# Side-chain substitutions in a minibinder against a ChsH2 OB-fold protein

The target is a ChsH2 C-terminal OB-fold domain-containing protein from Actinomycetes, and the sequence used here may represent just one domain of it. Its binding site combines a surface of beta strands with several loops rich in prolines, aromatic rings and basic side chains.

Target sequence: MIPIIDVDARHPYPQRVTEATKPFWDALGAGRLITTASATTGRPTFPPKPIDPHTWDHEVVWVELSGRGTLYSFTTIHAAPSAFVRDVPYRVCVVDLDEGLRLATRLWGDREVRTEDRIELIVVRYTDHISYAARPLDGIDPCRSLDHA

Starting design, a helical minibinder of 93 residues: GPPLTDAQLAAAILTVENIFASRKTDKAFPGKDPFELLRGAVRELVRLYKNSEMDREEFRDFMHNLIHFAALLHPSITEKQAKDLQKEVDEAI

The predicted pose of the binder on its target:
Amino acid sequence: MIPIIDVDARHPYPQRVTEATKPFWDALGAGRLITTASATTGRPTFPPKPIDPHTWDHEVVWVELSGRGTLYSFTTIHAAPSAFVRDVPYRVCVVDLDEGLRLATRLWGDREVRTEDRIELIVVRYTDHISYAARPLDGIDPCRSLDHA
Amino acid sequence: GPPLTDAQLAAAILTVENIFASRKTDKAFPGKDPFELLRGAVRELVRLYKNSEMDREEFRDFMHNLIHFAALLHPSITEKQAKDLQKEVDEAI
Repeated sequence: MIPIIDVDARHPYPQRVTEATKPFWDALGAGRLITTASATTGRPTFPPKPIDPHTWDHEVVWVELSGRGTLYSFTTIHAAPSAFVRDVPYRVCVVDLDEGLRLATRLWGDREVRTEDRIELIVVRYTDHISYAARPLDGIDPCRSLDHA
Repeated sequence: GPPLTDAQLAAAILTVENIFASRKTDKAFPGKDPFELLRGAVRELVRLYKNSEMDREEFRDFMHNLIHFAALLHPSITEKQAKDLQKEVDEAI
């Protein structure tokens, strides 16, 4: 089960929930991270793309992800495509999950990080929406690092 | 200026992804055709990619996933439109 944090606020960009993606959002609300993977190769993709008559993916199964991985890259966003309204600046990262899946997501909080740091995905529960983000794995948490004080 | 890092370009990609995932896309871009919005965003991301450090295969994977995801969430984007746009990316990078 991946960690859940509660945020006493509405989500600024509440996500669409479709019949095809509902299993993902339901699992996320229960602290479980699931996605679709090729039934043939076992290779996961993210976001989930289950078999649906409106897509060209045709052999997928649901798999659970541990939510653990390695920080590949991170930044504070200062650029946006000219065709779209930009969000306010926030941190984003590229992570390599242990299951062999690379994805981009929010980097939660303001803790200092370095590339190759261990990370965990978390559920971010807003008052009106469930979301997810990455954060440093507890081994670097100042509270967990009392042994170097 | 200096080339975009992987995370900077990935952040731009994620911003586009979030826009298409939002329940408020139609209100944010009233009267806009979702495919035309996607095509414009993709072309801008390709332009950013060309001044970035991101690996070609990594960018291709992110873009293919973005286009497929947008088409999943916006049924007015046809499978042919999405596949053609993925091919346009492949040819541009």

The binder's first helix lies across the target's strands, around Y72, S73 and V92, and the loop after it runs alongside target P14 to R16. Helix 3 reaches target R102 and K49, while helix 4 rests against target W56.

All structures and binding effects described here are computed predictions, not laboratory measurements. Each mutant is built from, and compared with, the working design, meaning the best sequence up to that point.

## D6V and F69D

This mutant combines D6V in helix 1 with F69D in helix 3, and predicted affinity rises sharply. Binder D6 hydrogen-bonds to target Y72. Valine gives up that bond but nestles against target Y72, S73 and V94, a largely nonpolar patch. At position 69, a ring touching target P47 gives way to an aspartate that forms a salt bridge with target K49. Binder D61 also gains a hydrogen bond to target H54.

Both substitutions make chemical sense, but neither is tested alone, so the credit cannot be divided. Both enter the working design.

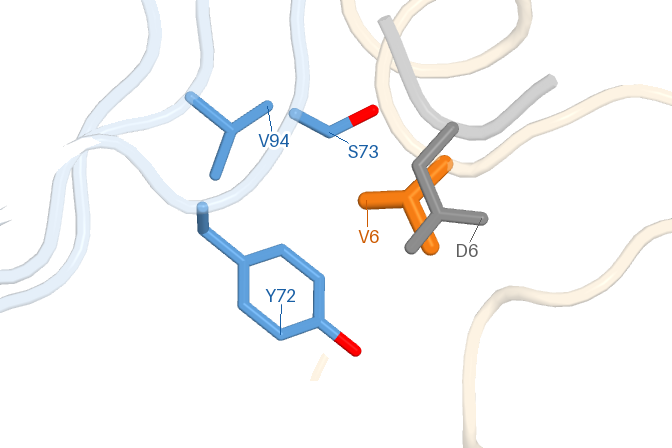
D6V beside target Y72, S73 and V94, with the old side chain in gray, the new one in orange and target residues in blue. Only one of the repeated predictions is pictured each time, with dashes for its possible hydrogen bonds; the text counts only contacts that most of the models share.

## A21Y

Predicted binding is reduced by A21Y, at the end of helix 1. The backbone hydrogen bond to target R16 survives, and the tyrosine adds contact with target Q15. The ring may be awkward to accommodate, though the contacts show no clear cause. The working design keeps A21.

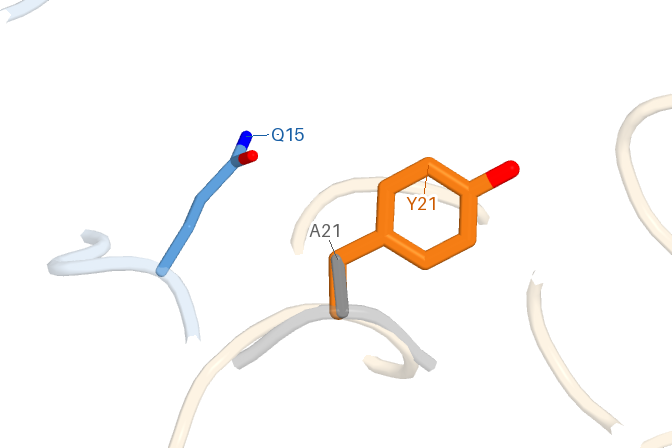
A21Y next to target Q15.

## N18R

With N18R in helix 1, predicted binding is essentially unchanged. The asparagine only grazes target Q15 and R86, whereas the longer arginine reaches target F84, and binder A21 picks up contact with target Q15. These additions apparently bring little net benefit, and N18 stays.

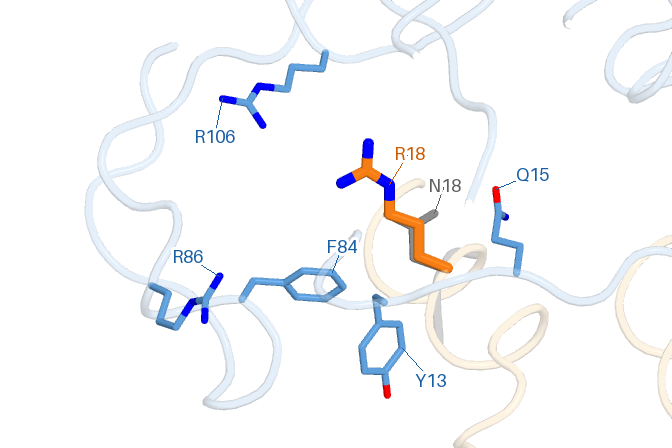
N18R among target Y13, Q15, F84, R86 and R106.

## R23E

R23E reverses a charge in the loop after helix 1 and is predicted to destabilize the complex. Both residues lie against target R16, and the mutant adds a backbone hydrogen bond with target P14. An acid beside an arginine looks attractive on paper, so these contacts do not explain the loss. R23 is retained.

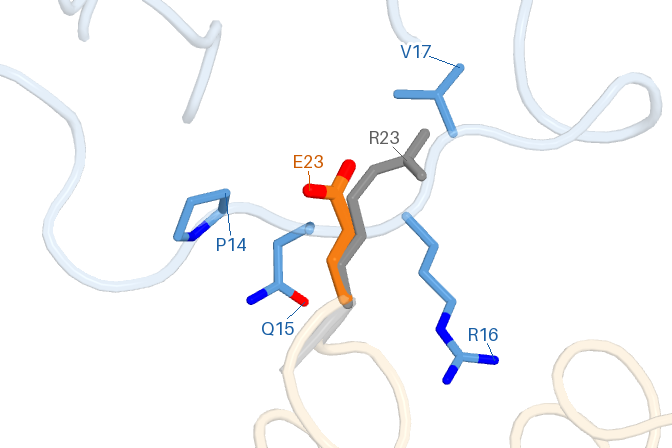
R23E alongside target P14, Q15, R16 and V17.

## N18S and D61M

When N18S is paired with D61M in helix 3, predicted affinity falls. The serine touches target Y13, and binder A21 meets target Q15. Methionine stays against target H54 but loses the hydrogen bond that aspartate makes there. That loss is a plausible cause, although the serine may contribute. Neither substitution is kept.

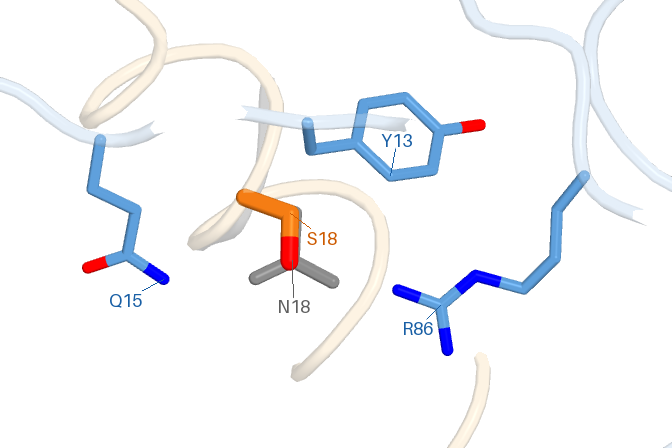
N18S with target Y13, Q15 and R86.

## D61F

On its own, D61F is predicted to diminish binding. The ring contacts target R43 and H54 but cannot replace the aspartate's hydrogen bond. Its neighbors are affected too: binder H64 lets go of target H54, and binder N65 loses its hydrogen bond to target K49.

A new bond between binder N18 and target Q15 apparently does not compensate. Together with the methionine mutant, this suggests that position 61 supports a polar network that hydrophobic side chains disturb. D61 stays.

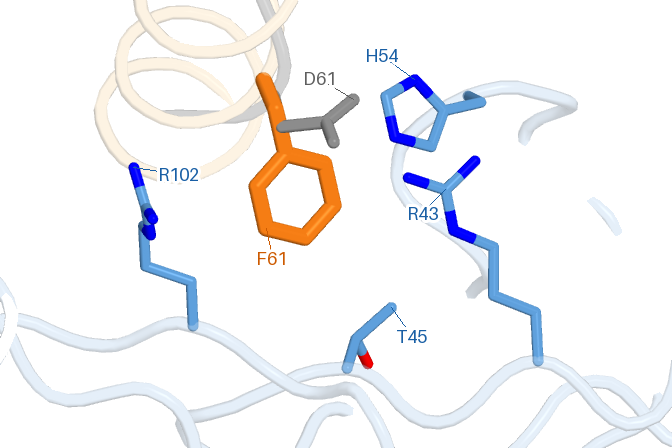
D61F near target R43, T45, H54 and R102.

## N65W

Predicted affinity falls steeply with N65W in helix 3. The asparagine hydrogen-bonds to target K49 and touches target P53. Tryptophan instead leans on target P47 and K49, without the hydrogen bond. Farther away, binder V6 loses contact with target S73, and binder F62 with target A104, suggesting that the bulky ring shifts how the binder sits. The working design retains N65.

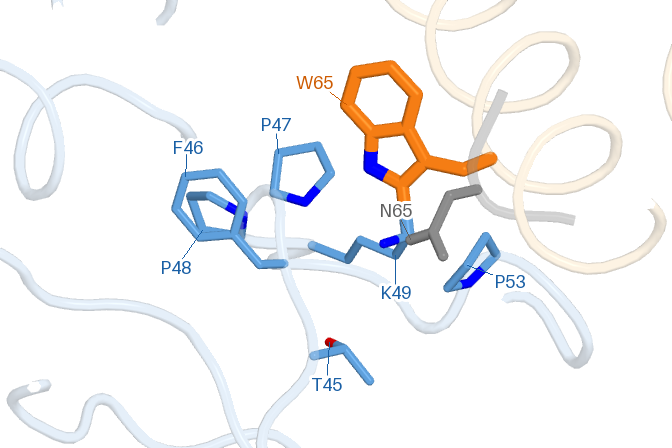
N65W beside target T45 through K49, and P53.

## A7M and A10L

A7M and A10L enlarge two alanines in helix 1, and together they are predicted to destabilize the complex severely. Binder A7 fits against target S73, F74 and T75, with its backbone hydrogen-bonded to S73, while binder A10 only skims target V94 and A104.

The mutant cannot be placed reliably on the target, so its contacts are unknown. Crowding between helix and strands is a reasonable guess, but either substitution could be responsible. Both alanines remain.

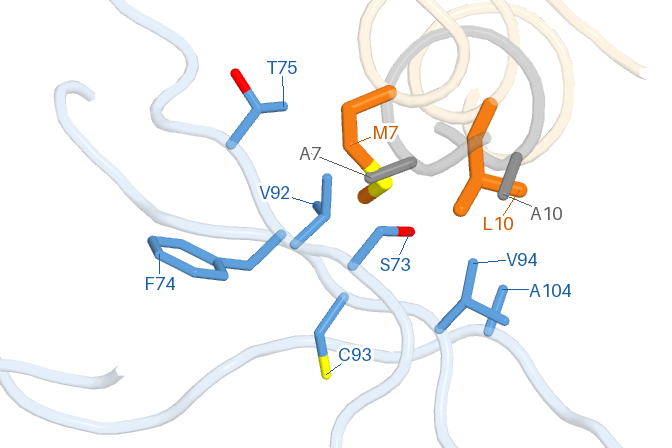
A7M and A10L with target S73 through T75, V92 through V94, and A104.

## A7V

Predicted binding is greatly reduced by A7V alone. Once again, the alanine's close fit against target S73, F74 and T75 gives way to a complex too uncertain to interpret. This time the effect belongs to position 7, which apparently lacks room even for a small branched side chain. A7 is kept.

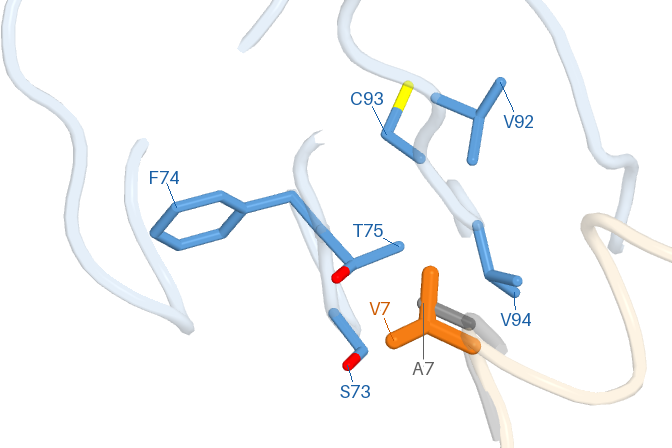
A7V with target S73 through T75 and V92 through V94.

## L14N and Q86M

Combining L14N in helix 1 with Q86M in helix 4 is predicted to diminish binding. Binder L14 rests on target V92 and T105, and asparagine trades that packing for a hydrogen bond to the backbone of target A104. Binder Q86 hydrogen-bonds to target W56 and the backbone of target P53, whereas methionine merely touches W56.

Elsewhere, the binder's loop gains contacts with target Y13 and D128 but loses packing against R16, binder V6 leaves target S73, and binder D61 loses its bond to target H54. Either substitution may be a poor chemical match, and neither is carried forward.

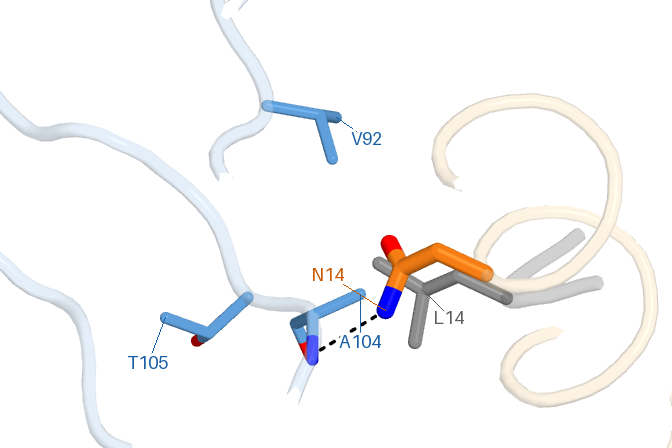
L14N facing target V92, A104 and T105.

## T25F

T25F, in the loop after helix 1, is predicted to boost binding. Threonine and phenylalanine both make only glancing contact with target R16, so direct packing offers little explanation. Nearby, however, binder S22 gains contact with target Y13, and binder R23 gains a hydrogen bond to the backbone of target D128. The ring may act indirectly, by favoring a better-fitting loop shape. F25 joins the working design.

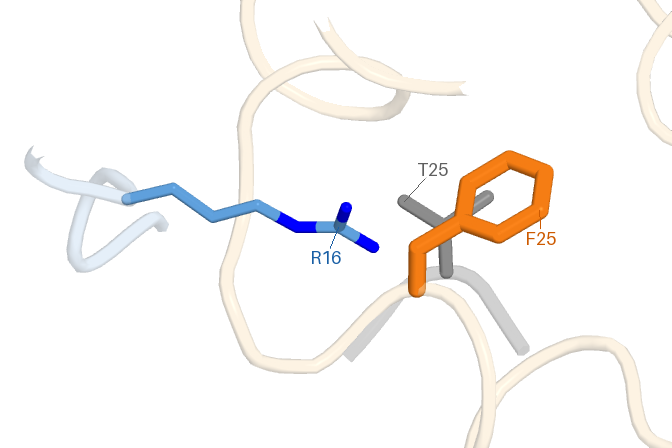
T25F near target R16.

## N18F and R23E

Predicted affinity falls when N18F and R23E are made together. In the working design, N18 now lies against target Y13, while phenylalanine there only brushes target Q15. E23 preserves the backbone pairing with target P14 but lacks the arginine's hydrogen bonds to the backbones of target Q15 and D128. Binder S22 and K24 lose contacts as well.

Arginine can donate hydrogen bonds to backbone carbonyls and glutamate's side chain cannot, which may matter here, though N18F could share the blame. Both substitutions are set aside.

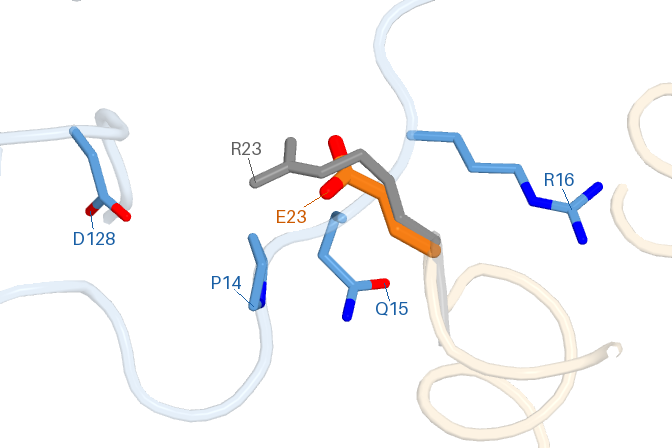
R23E with target P14, Q15, R16 and D128.

## N18E

N18E leaves predicted affinity about where it was. The glutamate exchanges contact with target Y13 for a salt bridge to target R106. Binder S22 gives up its Y13 contact and P14 hydrogen bond on the target and meets F84 instead, while binder A21 and R23 touch target Q15. The gains and losses may simply cancel, and N18 remains.

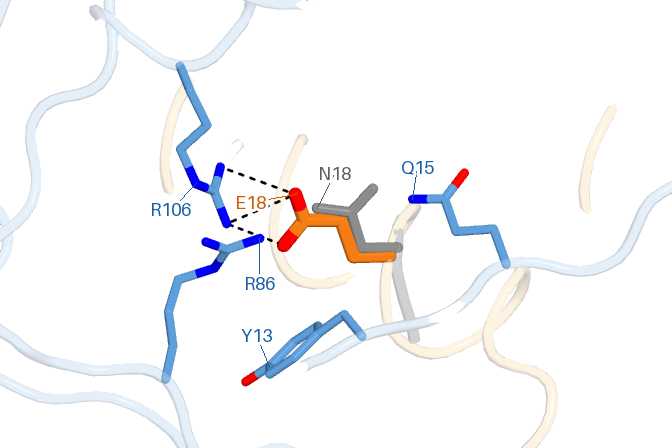
N18E among target Y13, Q15, R86 and R106.

## A21L

Predicted binding is roughly unchanged by A21L. Like tyrosine before it, leucine keeps the backbone bond to target R16 and adds contact with target Q15. Binder E17 also reaches target P47, and binder K24 bonds to the backbone of target A83. Neither larger residue improves on alanine, so touching Q15 from here seems to offer little. A21 stays.

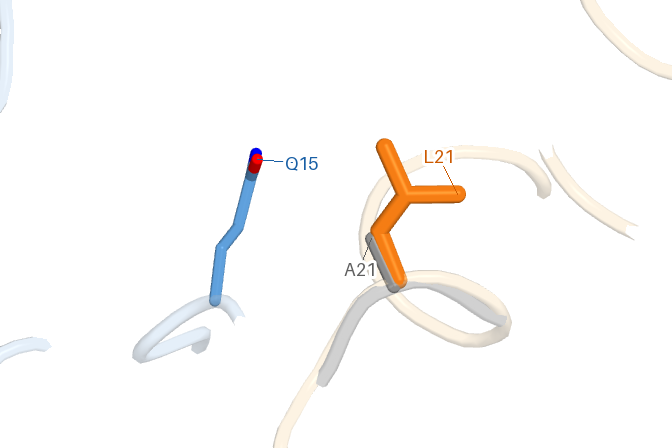
A21L next to target Q15.

## E58T

E58T, in helix 3, is predicted to stabilize the complex. The glutamate forms a salt bridge with target R102, and threonine holds the same arginine through a hydrogen bond. Binder D55 now supplies the salt bridge, while binder F62 gains contact with target V94 and R102. The shorter side chain may let its neighbors approach more closely without leaving the arginine's charge unpaired. T58 is carried forward.

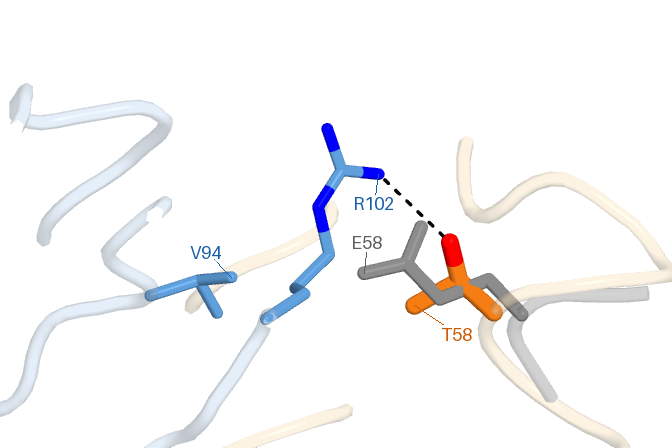
E58T beside target V94 and R102.

## D6V, T25F, E58T and F69D together

The best design of the series carries these four substitutions, and its predicted binding is greatly improved over the start, with a confidently modelled interface.

Final sequence: GPPLTVAQLAAAILTVENIFASRKFDKAFPGKDPFELLRGAVRELVRLYKNSEMDRETFRDFMHNLIHDAALLHPSITEKQAKDLQKEVDEAI

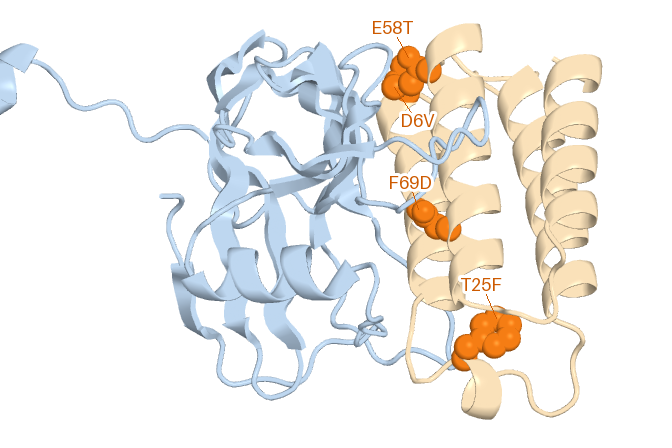
The whole final complex, with the target in pale blue, the binder in pale orange and the substituted side chains as orange spheres.

## What this target wants from a binder

Along the target's strands, the predictions favor closely fitted nonpolar side chains: valine at binder position 6, leucine at 14, phenylalanine at 62 and especially alanine at 7, where even valine is very costly. The preferences at 6 and 14 rest on paired substitutions, and that at 62 on contacts alone.

Around target K49, H54 and W56, they favor polar partners, namely binder D61, N65, D69 and Q86, although 69 and 86 are also tested only in pairs. Large hydrophobic residues at 61 and 65 are best avoided. At target R102, threonine at binder position 58 is preferred to glutamate, with binder D55 providing the charge.

Beside target P14 to R16, the favored binder loop pairs backbone to backbone, keeps arginine rather than glutamate at 23 and carries phenylalanine at 25. Enlarging binder residue 18 or 21 can create new contacts, but none of the versions tried raises predicted affinity.